Scientist: One arginine stands out at this site, lying on a strand where all three CDRs of our nanobody meet it. It belongs to the target, a rhodanese domain-containing protein from Alphaproteobacteria.

The target sequence: MSMTFSIGPAKLWRKIGTAPAPVIVDVRRPEDIEASNGLLPGSAARDPRDAETWTFERSTGPIVIVCEQGHERSQMAAAHLRARGLDACVLEGGYEAWRAATLPMIDRATALRIAPTSPSLWVTRRRPKIDRVACPWLIKRFIDPQARFLFVDPPNVPAVARESGAIPFDIEGVELSHEGERCSFDTMLKLFGLKNEPSLARLALIVRGADTARPDLAAEAVGLHAVSLGLSALSGDDDHGLLRHGFVVYDALFAWLRYAADERHNWPAKAA

The starting nanobody: EVQLVESGGGLVQAGGSLRLSCVASGIKIDGDLLAWYRQPPGNERDWVATIFLDKLIYADSVKGRFTVSRDNAKNTLYLQMNSLEPEDTATYYCWDSDDNIWGQGTLVTVSS

In silico complex, binder last:
């Protein structure tokens, strides 16, 4: 429930990367979005003139409307949604406040080139493990919360991608794959503009360490590796169940990194 | 109360056809990513076909022989299986990705 019909940029950022993900609707004019080349992570553009007819999947979080400055355009769209009984609020100060706070943004040009539509459809080889679980987690939490995933036999991946438009990842010969000593998770962070976010950067070291047999990169890599193999063993042929349980692991790791990095020196729960 | 119920399995001779149905209750399947999987006896579950929006996607082993479709008014997913081969013998499951539910399965046996 929105407390004041608005939410500040820092508070919204703390909800991004969690389950359930916030629903973020960007109602800026198309020309303004293009000129800025930045998207809030997990956001989708919609025409506010259609707000009375927008549909949403079952949501347990607020719908956050983003315009340029948080004024009339977003407030009117949010009001239409509230009149329909939906929990809607505006981003305080809009896109400009987000940029001024130097919060993470998706590189729009890259996002349109790689995943131009939502819901996006992604494909990789069956029996996902470390990298092929981490990448879907990043996509669902930061790029497209409506993303769907296919896990197919390796020879089928290129054909499925060509014939359906599904976006291939973590296979040989595709853009979203291993690059040198870095794994596909690293490549996605770089391409989508998230590489320098501190908690994601730390998570990337853990994932890379576990995925590339480099436990020296992060102490947690050994643990992630063991848990990931255990999940794979428990899941058998159920790749989507594996993904779902793996998301819990990544949600917990990210929450730990986000809170531990802030609290390692003086954890508030112990002080209170 | 949310269920997917498959039907239409049975014994058929090689070269024959079957149509499987998967009726959803407690949810609406319109717009969902829906799939058919199959589990041959003693083997792991294999992906067969997916329907998502206007996209119909098939495993190579069934392409050209199987057709996935849905009827949103009847809340039902279908798999039309033609030119059946003994290797198609399996328990067939439908799956709704959006609600993460599986049906109970329907057995298809293809005799040579």
């Amino acid at each position: 429930m929105s407390m004041t019909f608005s939410i500040g940029p820092a508070k919204l950022w703390r909800k991004i990367g969690t389950a359930p993900a916030p629903v973020i609707v960007d109602v800026r004019r198309p020309e303004d979005i293009e000129a800025s080349n930045g998207l809030l992570p997990g956001s989708a553009a919609r025409d506010p003139r259609d707000a009375e007819t927008w549909t949403f999947e079952r949501s347990t979080g607020p719908i956050v409307i983003v315009c340029e400055q948080g004024h009339e355009r977003s407030q009117m769209a949010a009001a239409h949604l509230r009149a329909r009984g939906l929990d809607a609020c505006v981003l305080e100060g809009g896109y400009e406040a987000w940029r001024a706070a130097t919060l993470p943004m998706i590189d729009r040009a890259t996002a349109l080139r790689i995943a131009p539509t939502s819901p996006s459809l992604w494909v990789t080889r069956r029996r996902p493990k470390i990298d092929r679980v981490a990448c879907p987690w990043l996509i669902k939490r930061f790029i497209d919360p409506q993303a769907r995933f296919l896990f197919v036999d390796p020879p089928n991946v290129p054909a499925v991608a060509r014939e359906s438009g599904a976006i291939p990842f973590d296979i040989e010969g595709v853009e979203l794959s291993h690059e040198g000593e870095r794994c596909s998770f690293d490549t996605m962070l770089k391409l989508f503009g998230l590489k320098n976010e501190p908690s994601l950067a730390r998570l990337a070291l853990i994932v890379r360490g576990a995925d590339t047999a480099r436990p020296d990169l992060a102490a947690e890599a050994v643990g992630l590796h063991a848990v990931s193999l255990g999940l794979s063993a428990l899941s058998g042929d159920d790749d989507h169940g594996l993904l779902r349980h793996g998301f819990v692991v990544y949600d917990a790791l990210f929450a730990w990194l986000r809170y531990a990095a802030d609290e390692r020196h003086n954890w508030p729960a112990k002080a209170a | 109360e949310v269920q997917l119920v498959e039907s239409g399995g049975g014994l058929v001779q090689a070269g024959g056809s079957l149509r499987l149905s998967c009726v959803a209750s407690g949810i609406k399947i319109d717009g969902d990513l829906l799939a058919w999987y199959r589990q041959p006896p003693g083997n792991e579950r294999d992906w067969v076909a997916t329907i998502f929006l206007d996209k119909l996607i098939y495993a190579d082993s069934v392409k050209g022989r199987f057709t996935v479709s849905r009827d949103n008014a009847k809340n039902t997913l279908y798999l039309q299986m033609n030119s059946l081969e003994p290797e198609d013998t399996a328990t067939y499951y439908c799956w709704d990705s959006d609600d993460n539910i599986w049906g109970q399965g329907t057995l298809v046996t293809v005799s040579s």

Colleague: That is the target's Arg148, numbering each chain sequentially, without an antibody scheme. Every structure and binding effect here is a computer prediction, not a measurement.

Scientist: The first step mutates the binder's Lys55 to Asn and Asp99 to Gln. Lys55 hydrogen-bonds to the target's Ser164 backbone, and Asp99 pairs with its Arg58. How would engagement change?

Colleague: It is predicted to weaken, and no reliable pose emerges. Both mutations remove a charge, but their effects can't be separated.

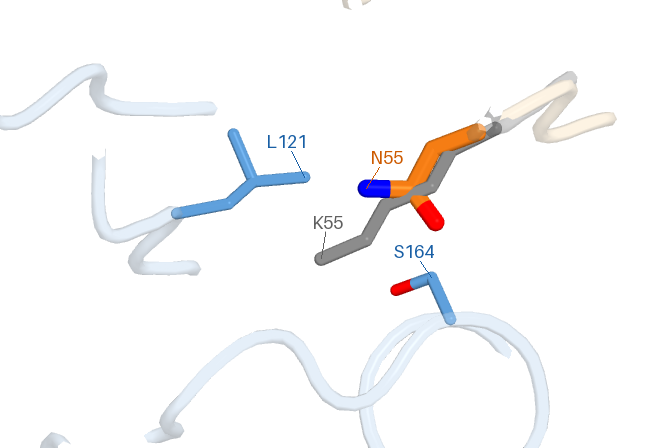
Lys55 to Asn near the target's Leu121 and Ser164, with the old side chain gray, the new orange and target residues blue. Dashes in these pictures mark polar contacts in a single prediction; the description keeps to bonds found in a majority of the models.

Scientist: What's the likely effect of Phe52 to Asp? This CDR2 ring rests against the target's Pro119, Leu121 and Arg148.

Colleague: Likely a large loss in binding, with no dependable pose. A small carboxylate probably can't cover that largely nonpolar patch, even with an arginine nearby.

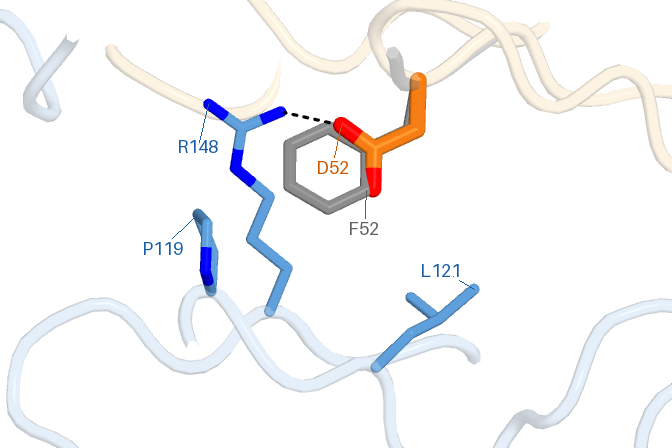
Phe52 to Asp beside the target's Pro119, Leu121 and Arg148.

Scientist: Leu33 in CDR1 leans on the target's Arg148, and Asp98 in CDR3 forms a salt bridge with it. Does Leu33 to Ile with Asp98 to Pro strengthen or weaken the complex?

Colleague: It weakens the modelled complex greatly, leaving placement uncertain. Branching near the backbone or a proline-constrained loop could be responsible.

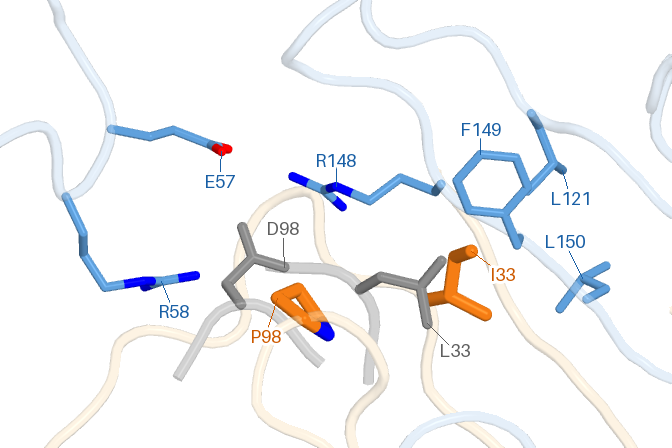
Leu33 to Ile and Asp98 to Pro around the target's Arg58, Arg148 and Leu150.

Scientist: How would Lys55 to Ser alone change engagement, given the lysine's contact with the target's Ser164?

Colleague: Predicted engagement falls sharply, and no convincing pose remains. Lysine's long, positively charged side chain may be what suits that backbone contact.

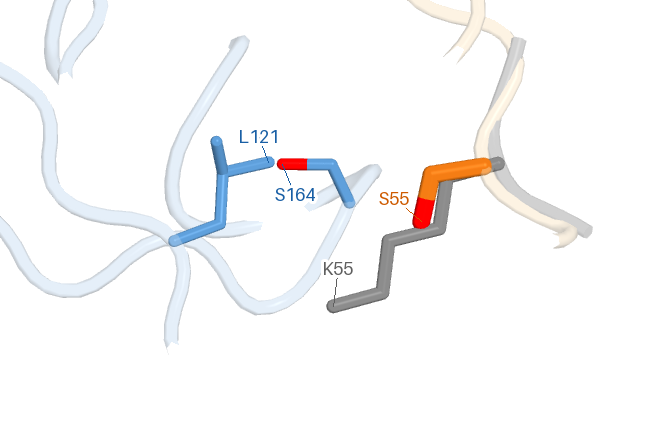
Lys55 to Ser near the target's Leu121 and Ser164.

Scientist: Trp95 in CDR3 lies against the target's His240. What's the likely effect of Trp95 to Tyr?

Colleague: Likely a large gain, and this becomes the parent sequence. Tyr95 still meets His240, and the binder's Trp102 now reaches the target's Asp238, though its Glu44 loses a salt bridge to the target's Arg126. A smaller side chain may let this edge settle better.

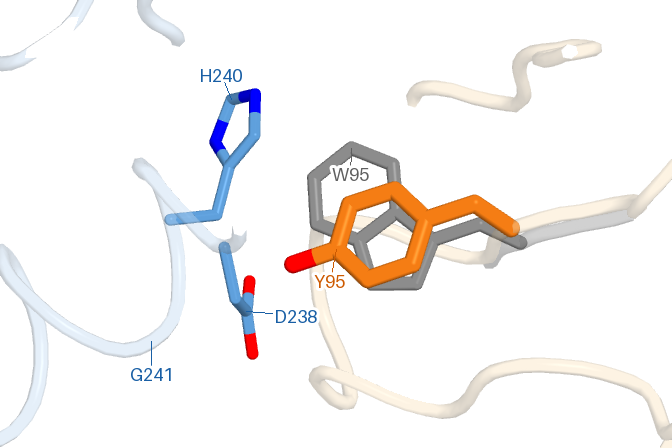
Trp95 to Tyr with the target's Asp238, His240 and Gly241.

Scientist: Leu33 now touches the target's Arg148 and Leu150, and Lys55 its Ser164. Does Leu33 to Phe with Lys55 to Gln strengthen or weaken the complex?

Colleague: It weakens it severely in the prediction, with no trustworthy pose. Losing the lysine might suffice, so the phenylalanine's part is unclear.

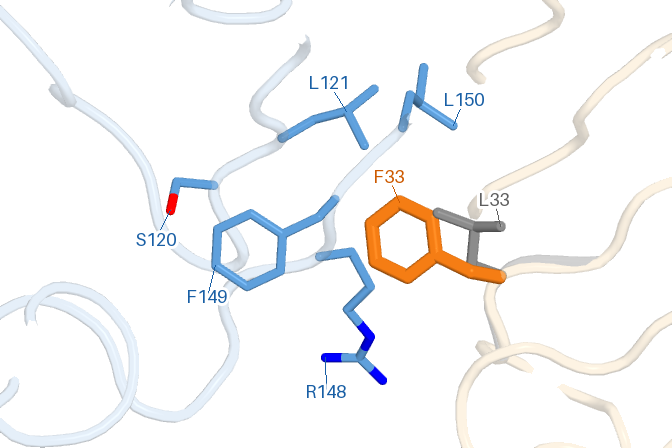
Leu33 to Phe, superimposed on the parent's pose, near the target's Leu121, Arg148 and Leu150.

Scientist: Gly31 in CDR1 only grazes the target's Arg148. How would Gly31 to Tyr change engagement?

Colleague: Computed engagement is essentially unchanged, so the parent sequence stays. Tyr31 spreads over the target's Thr55, Phe56, Glu57, Pro119 and Arg148 and hydrogen-bonds to its Gln146, while the binder's Trp102 loses its contact. Extra contact doesn't automatically help.

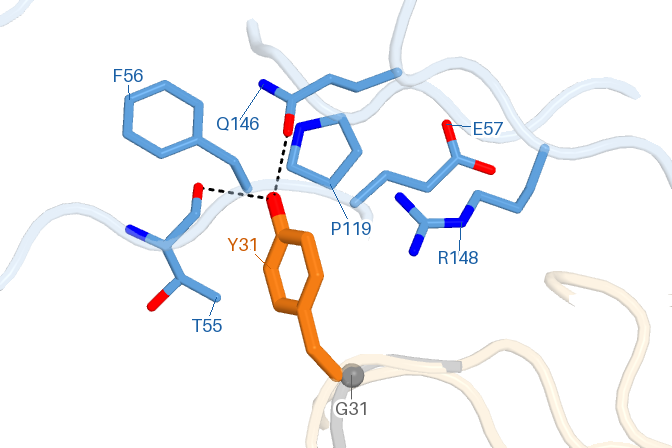
Gly31 to Tyr among the target's Thr55, Phe56, Glu57, Pro119, Gln146 and Arg148.

Scientist: What's the likely effect of Ser97 to Phe with Asp98 to Lys? The serine brushes the target's His240, and the aspartate pairs with its Arg148.

Colleague: Likely no real change, and neither is kept. Phe97 rests on His240, while Lys98 finds no stable partner. The binder's Asp32 takes over the salt bridge to Arg148, which may cushion the charge reversal.

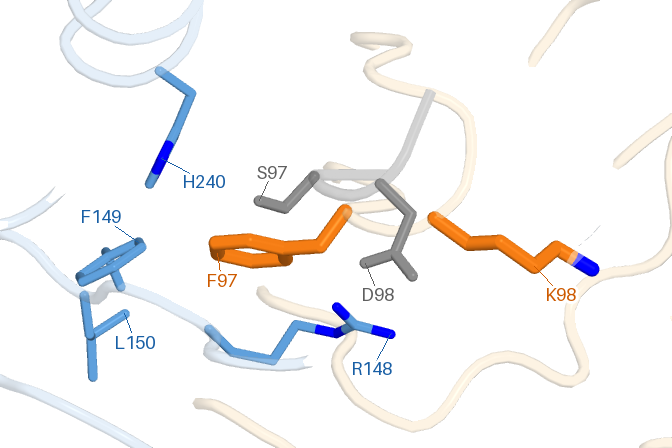
Ser97 to Phe and Asp98 to Lys near the target's Arg148 and His240.

Scientist: Thr50 in CDR2 contacts the target's Leu150, and Asn100 in CDR3 its Arg244. Does Thr50 to Ile with Asn100 to Asp strengthen or weaken the complex?

Colleague: It is predicted to weaken it. Ile50 keeps the leucine contact, and Asp100 gains a salt bridge to Arg244 but sits near the target's Asp238. The binder's Asp46 also approaches the target's Asp153. Repulsion may outweigh the new pairing, though neither mutation is isolated.

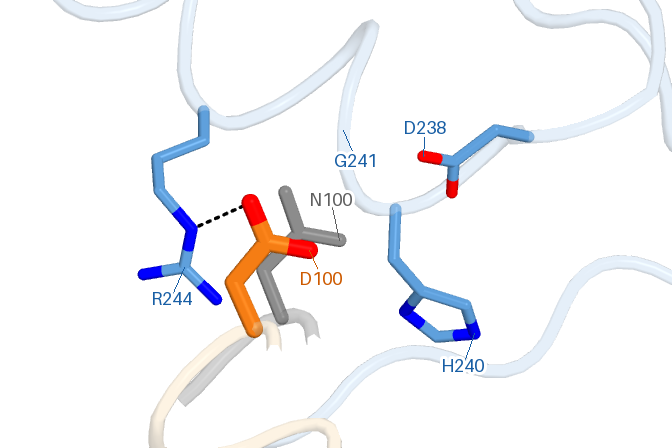
Asn100 to Asp with the target's Asp238, His240, Gly241 and Arg244.

Scientist: Ala59 in CDR2 has no consistent contact with the target. How would Ala59 to Asn change engagement?

Colleague: It strengthens predicted engagement and joins the parent sequence. Asn59 only skims the target's Asp153 and Asn156. An amide suits that polar loop and helix edge, but such faint contacts don't really explain the gain.

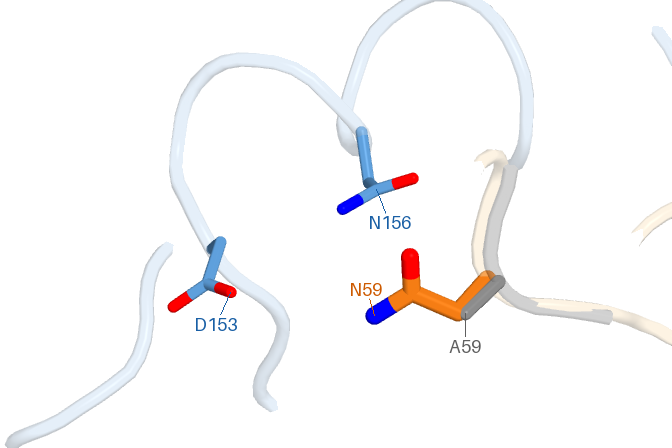
Ala59 to Asn near the target's Asp153 and Asn156.

Scientist: What's the likely effect of Phe52 to Lys, replacing the ring against the target's Pro119, Leu121 and Arg148?

Colleague: Likely a large loss. The nanobody adopts a different pose, with Lys52 meeting the target's His178 and Asp211, close to its Arg125. The original patch seems to accept neither charge in place of the ring.

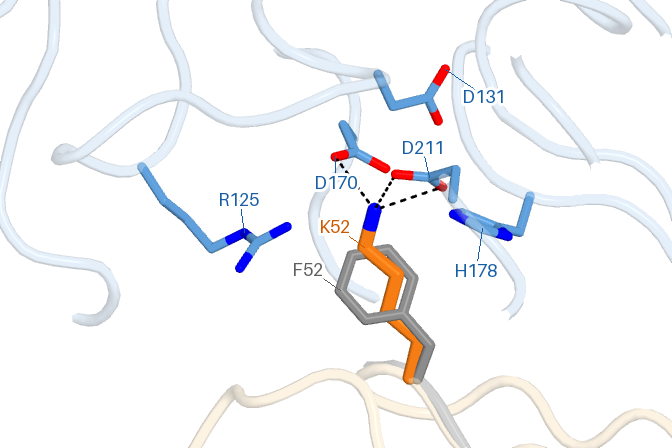
Phe52 to Lys, with the designs superimposed, near the target's Arg125, His178 and Asp211.

Scientist: Asp98 pairs with the target's Arg148. Does Asp98 to Glu strengthen or weaken the complex?

Colleague: It weakens the computed complex. Glu98 keeps the salt bridge but lies near the target's Glu57. Repulsion is possible, yet the starting aspartate has that neighbor too, so the contacts leave the cause unclear.

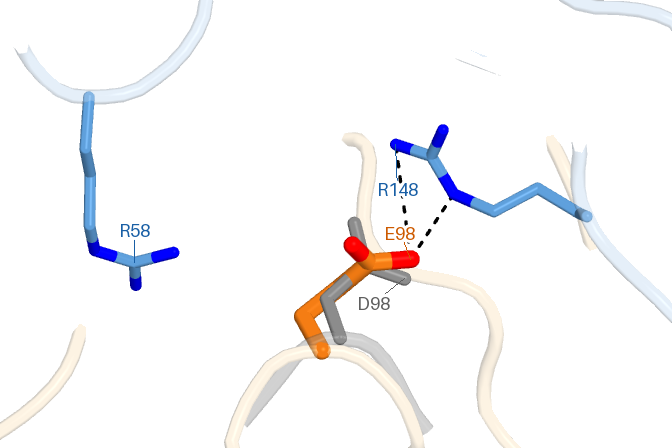
Asp98 to Glu with the target's Arg58 and Arg148.

Scientist: How would Asp99 to Gly change engagement? The aspartate forms a salt bridge with the target's Arg58.

Colleague: Predicted engagement stays about level, and the mutation isn't kept. Gly99 makes no lasting contact, so that bridge appears dispensable. This hints that Lys55 to Asn drives the loss in the first step.

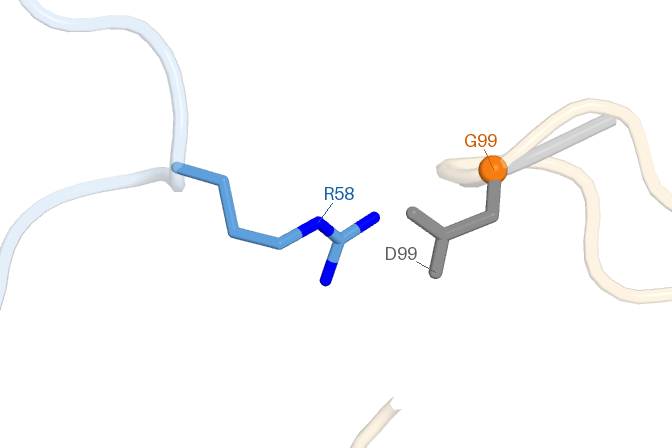
Asp99 to Gly beside the target's Arg58.

Scientist: What's the likely effect of Lys55 to Phe, at that hydrogen bond to the target's Ser164 backbone?

Colleague: Likely a large loss, with no well-defined pose. A ring can't donate that bond, and since polar replacements also fare poorly, reach and charge together probably matter.

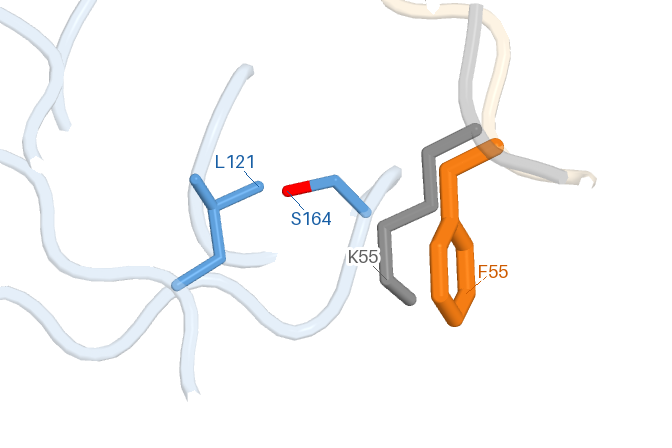
Lys55 to Phe near the target's Leu121 and Ser164.

Scientist: Phe52 covers the target's Pro119, Leu121 and Arg148, and Tyr95 meets its His240. Does Phe52 to Trp with Tyr95 to Leu strengthen or weaken the complex?

Colleague: It strengthens the modelled complex, and both enter the parent sequence. Trp52 adds the target's Ser120 to the ring's contacts, and Leu95 retains His240. The binder's Lys55 now leans on the target's Leu121, and its Asn100 hydrogen-bonds to the target's Gly241 backbone. Broader coverage may help, but neither mutation can take sole credit.

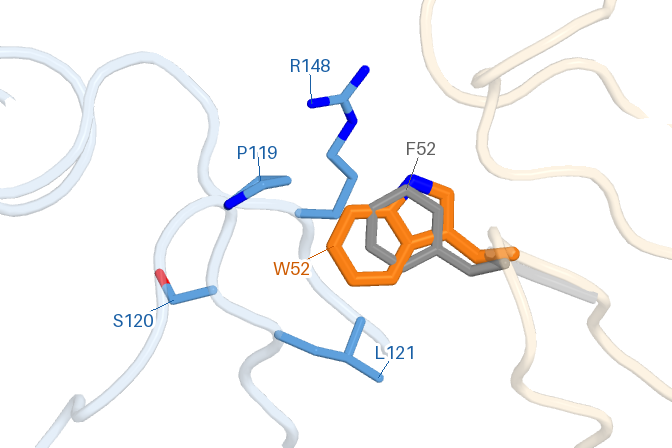
Phe52 to Trp with the target's Pro119, Ser120, Leu121 and Arg148.

Scientist: Trp52 spans the target's Pro119 through Leu121, plus Arg148. How would Trp52 to Thr change engagement?

Colleague: It is expected to weaken greatly, and the pose becomes unreliable. Threonine is uncharged, so what this patch misses is probably a broad aromatic surface.

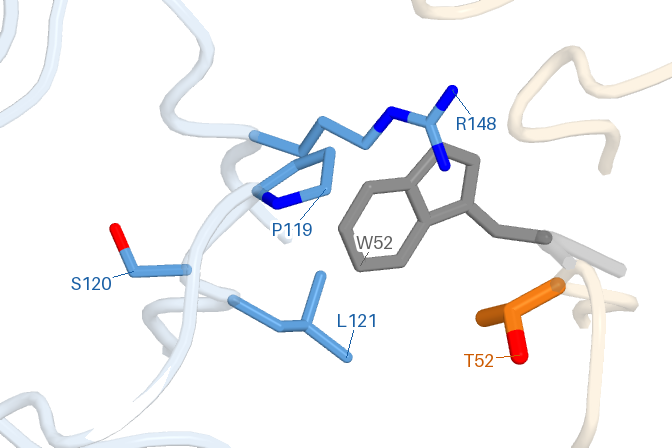
Trp52 to Thr with the target's Pro119, Ser120, Leu121 and Arg148.

Scientist: Asp32 now pairs with the target's Arg58, and Leu33 contacts its Arg148 and Leu150. What's the likely effect of Asp32 to Glu with Leu33 to Tyr?

Colleague: Likely a loss in binding. Glu32 keeps the bridge. Tyr33 trades Leu150 for the target's Phe149 and His240, and the binder's Asp60 loses a backbone hydrogen bond to the target's Asn156. The ring may shift the fit, though the glutamate could contribute.

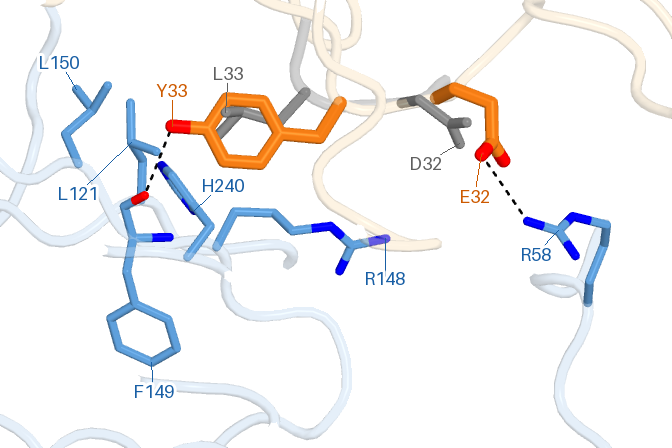
Leu33 to Tyr and Asp32 to Glu near the target's Arg58, Arg148, Phe149, Leu150 and His240.

Scientist: Which design comes out best overall?

Colleague: The one carrying Phe52 to Trp, Ala59 to Asn and Trp95 to Leu, by way of Tyr. Its interface is confidently modelled, and its predicted binding is far better than the starting nanobody's.

Its sequence: EVQLVESGGGLVQAGGSLRLSCVASGIKIDGDLLAWYRQPPGNERDWVATIWLDKLIYNDSVKGRFTVSRDNAKNTLYLQMNSLEPEDTATYYCLDSDDNIWGQGTLVTVSS

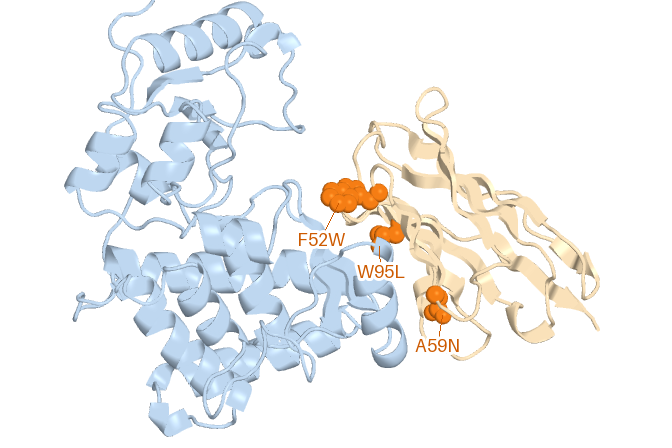
The final complex, with the target pale blue, the binder pale orange and side chains differing from the start as orange spheres.

Scientist: So what does this target want from a binder?

Colleague: The predictions favor a large aromatic at binder position 52, over the target's Pro119, Leu121 and Arg148, and Lys55 reaching its Ser164 backbone. Against its His240, they prefer Tyr or Leu to Trp at position 95, and they favor Asn59 near its Asp153 and Asn156. Leu33 looks worth keeping, though it is only ever changed alongside another residue.

The framework contributes too, through positions left unmutated. The binder's Trp47 covers the target's Val152 and Val160, while its Glu44, Arg45, Asp46 and Lys63 pair with opposite charges on the target.

The predictions argue against small or charged residues at binder position 52, replacing Lys55, and lengthening Asp98 to Glu. They also counsel caution with new acids near the target's own, since an added contact or salt bridge doesn't by itself make a better design.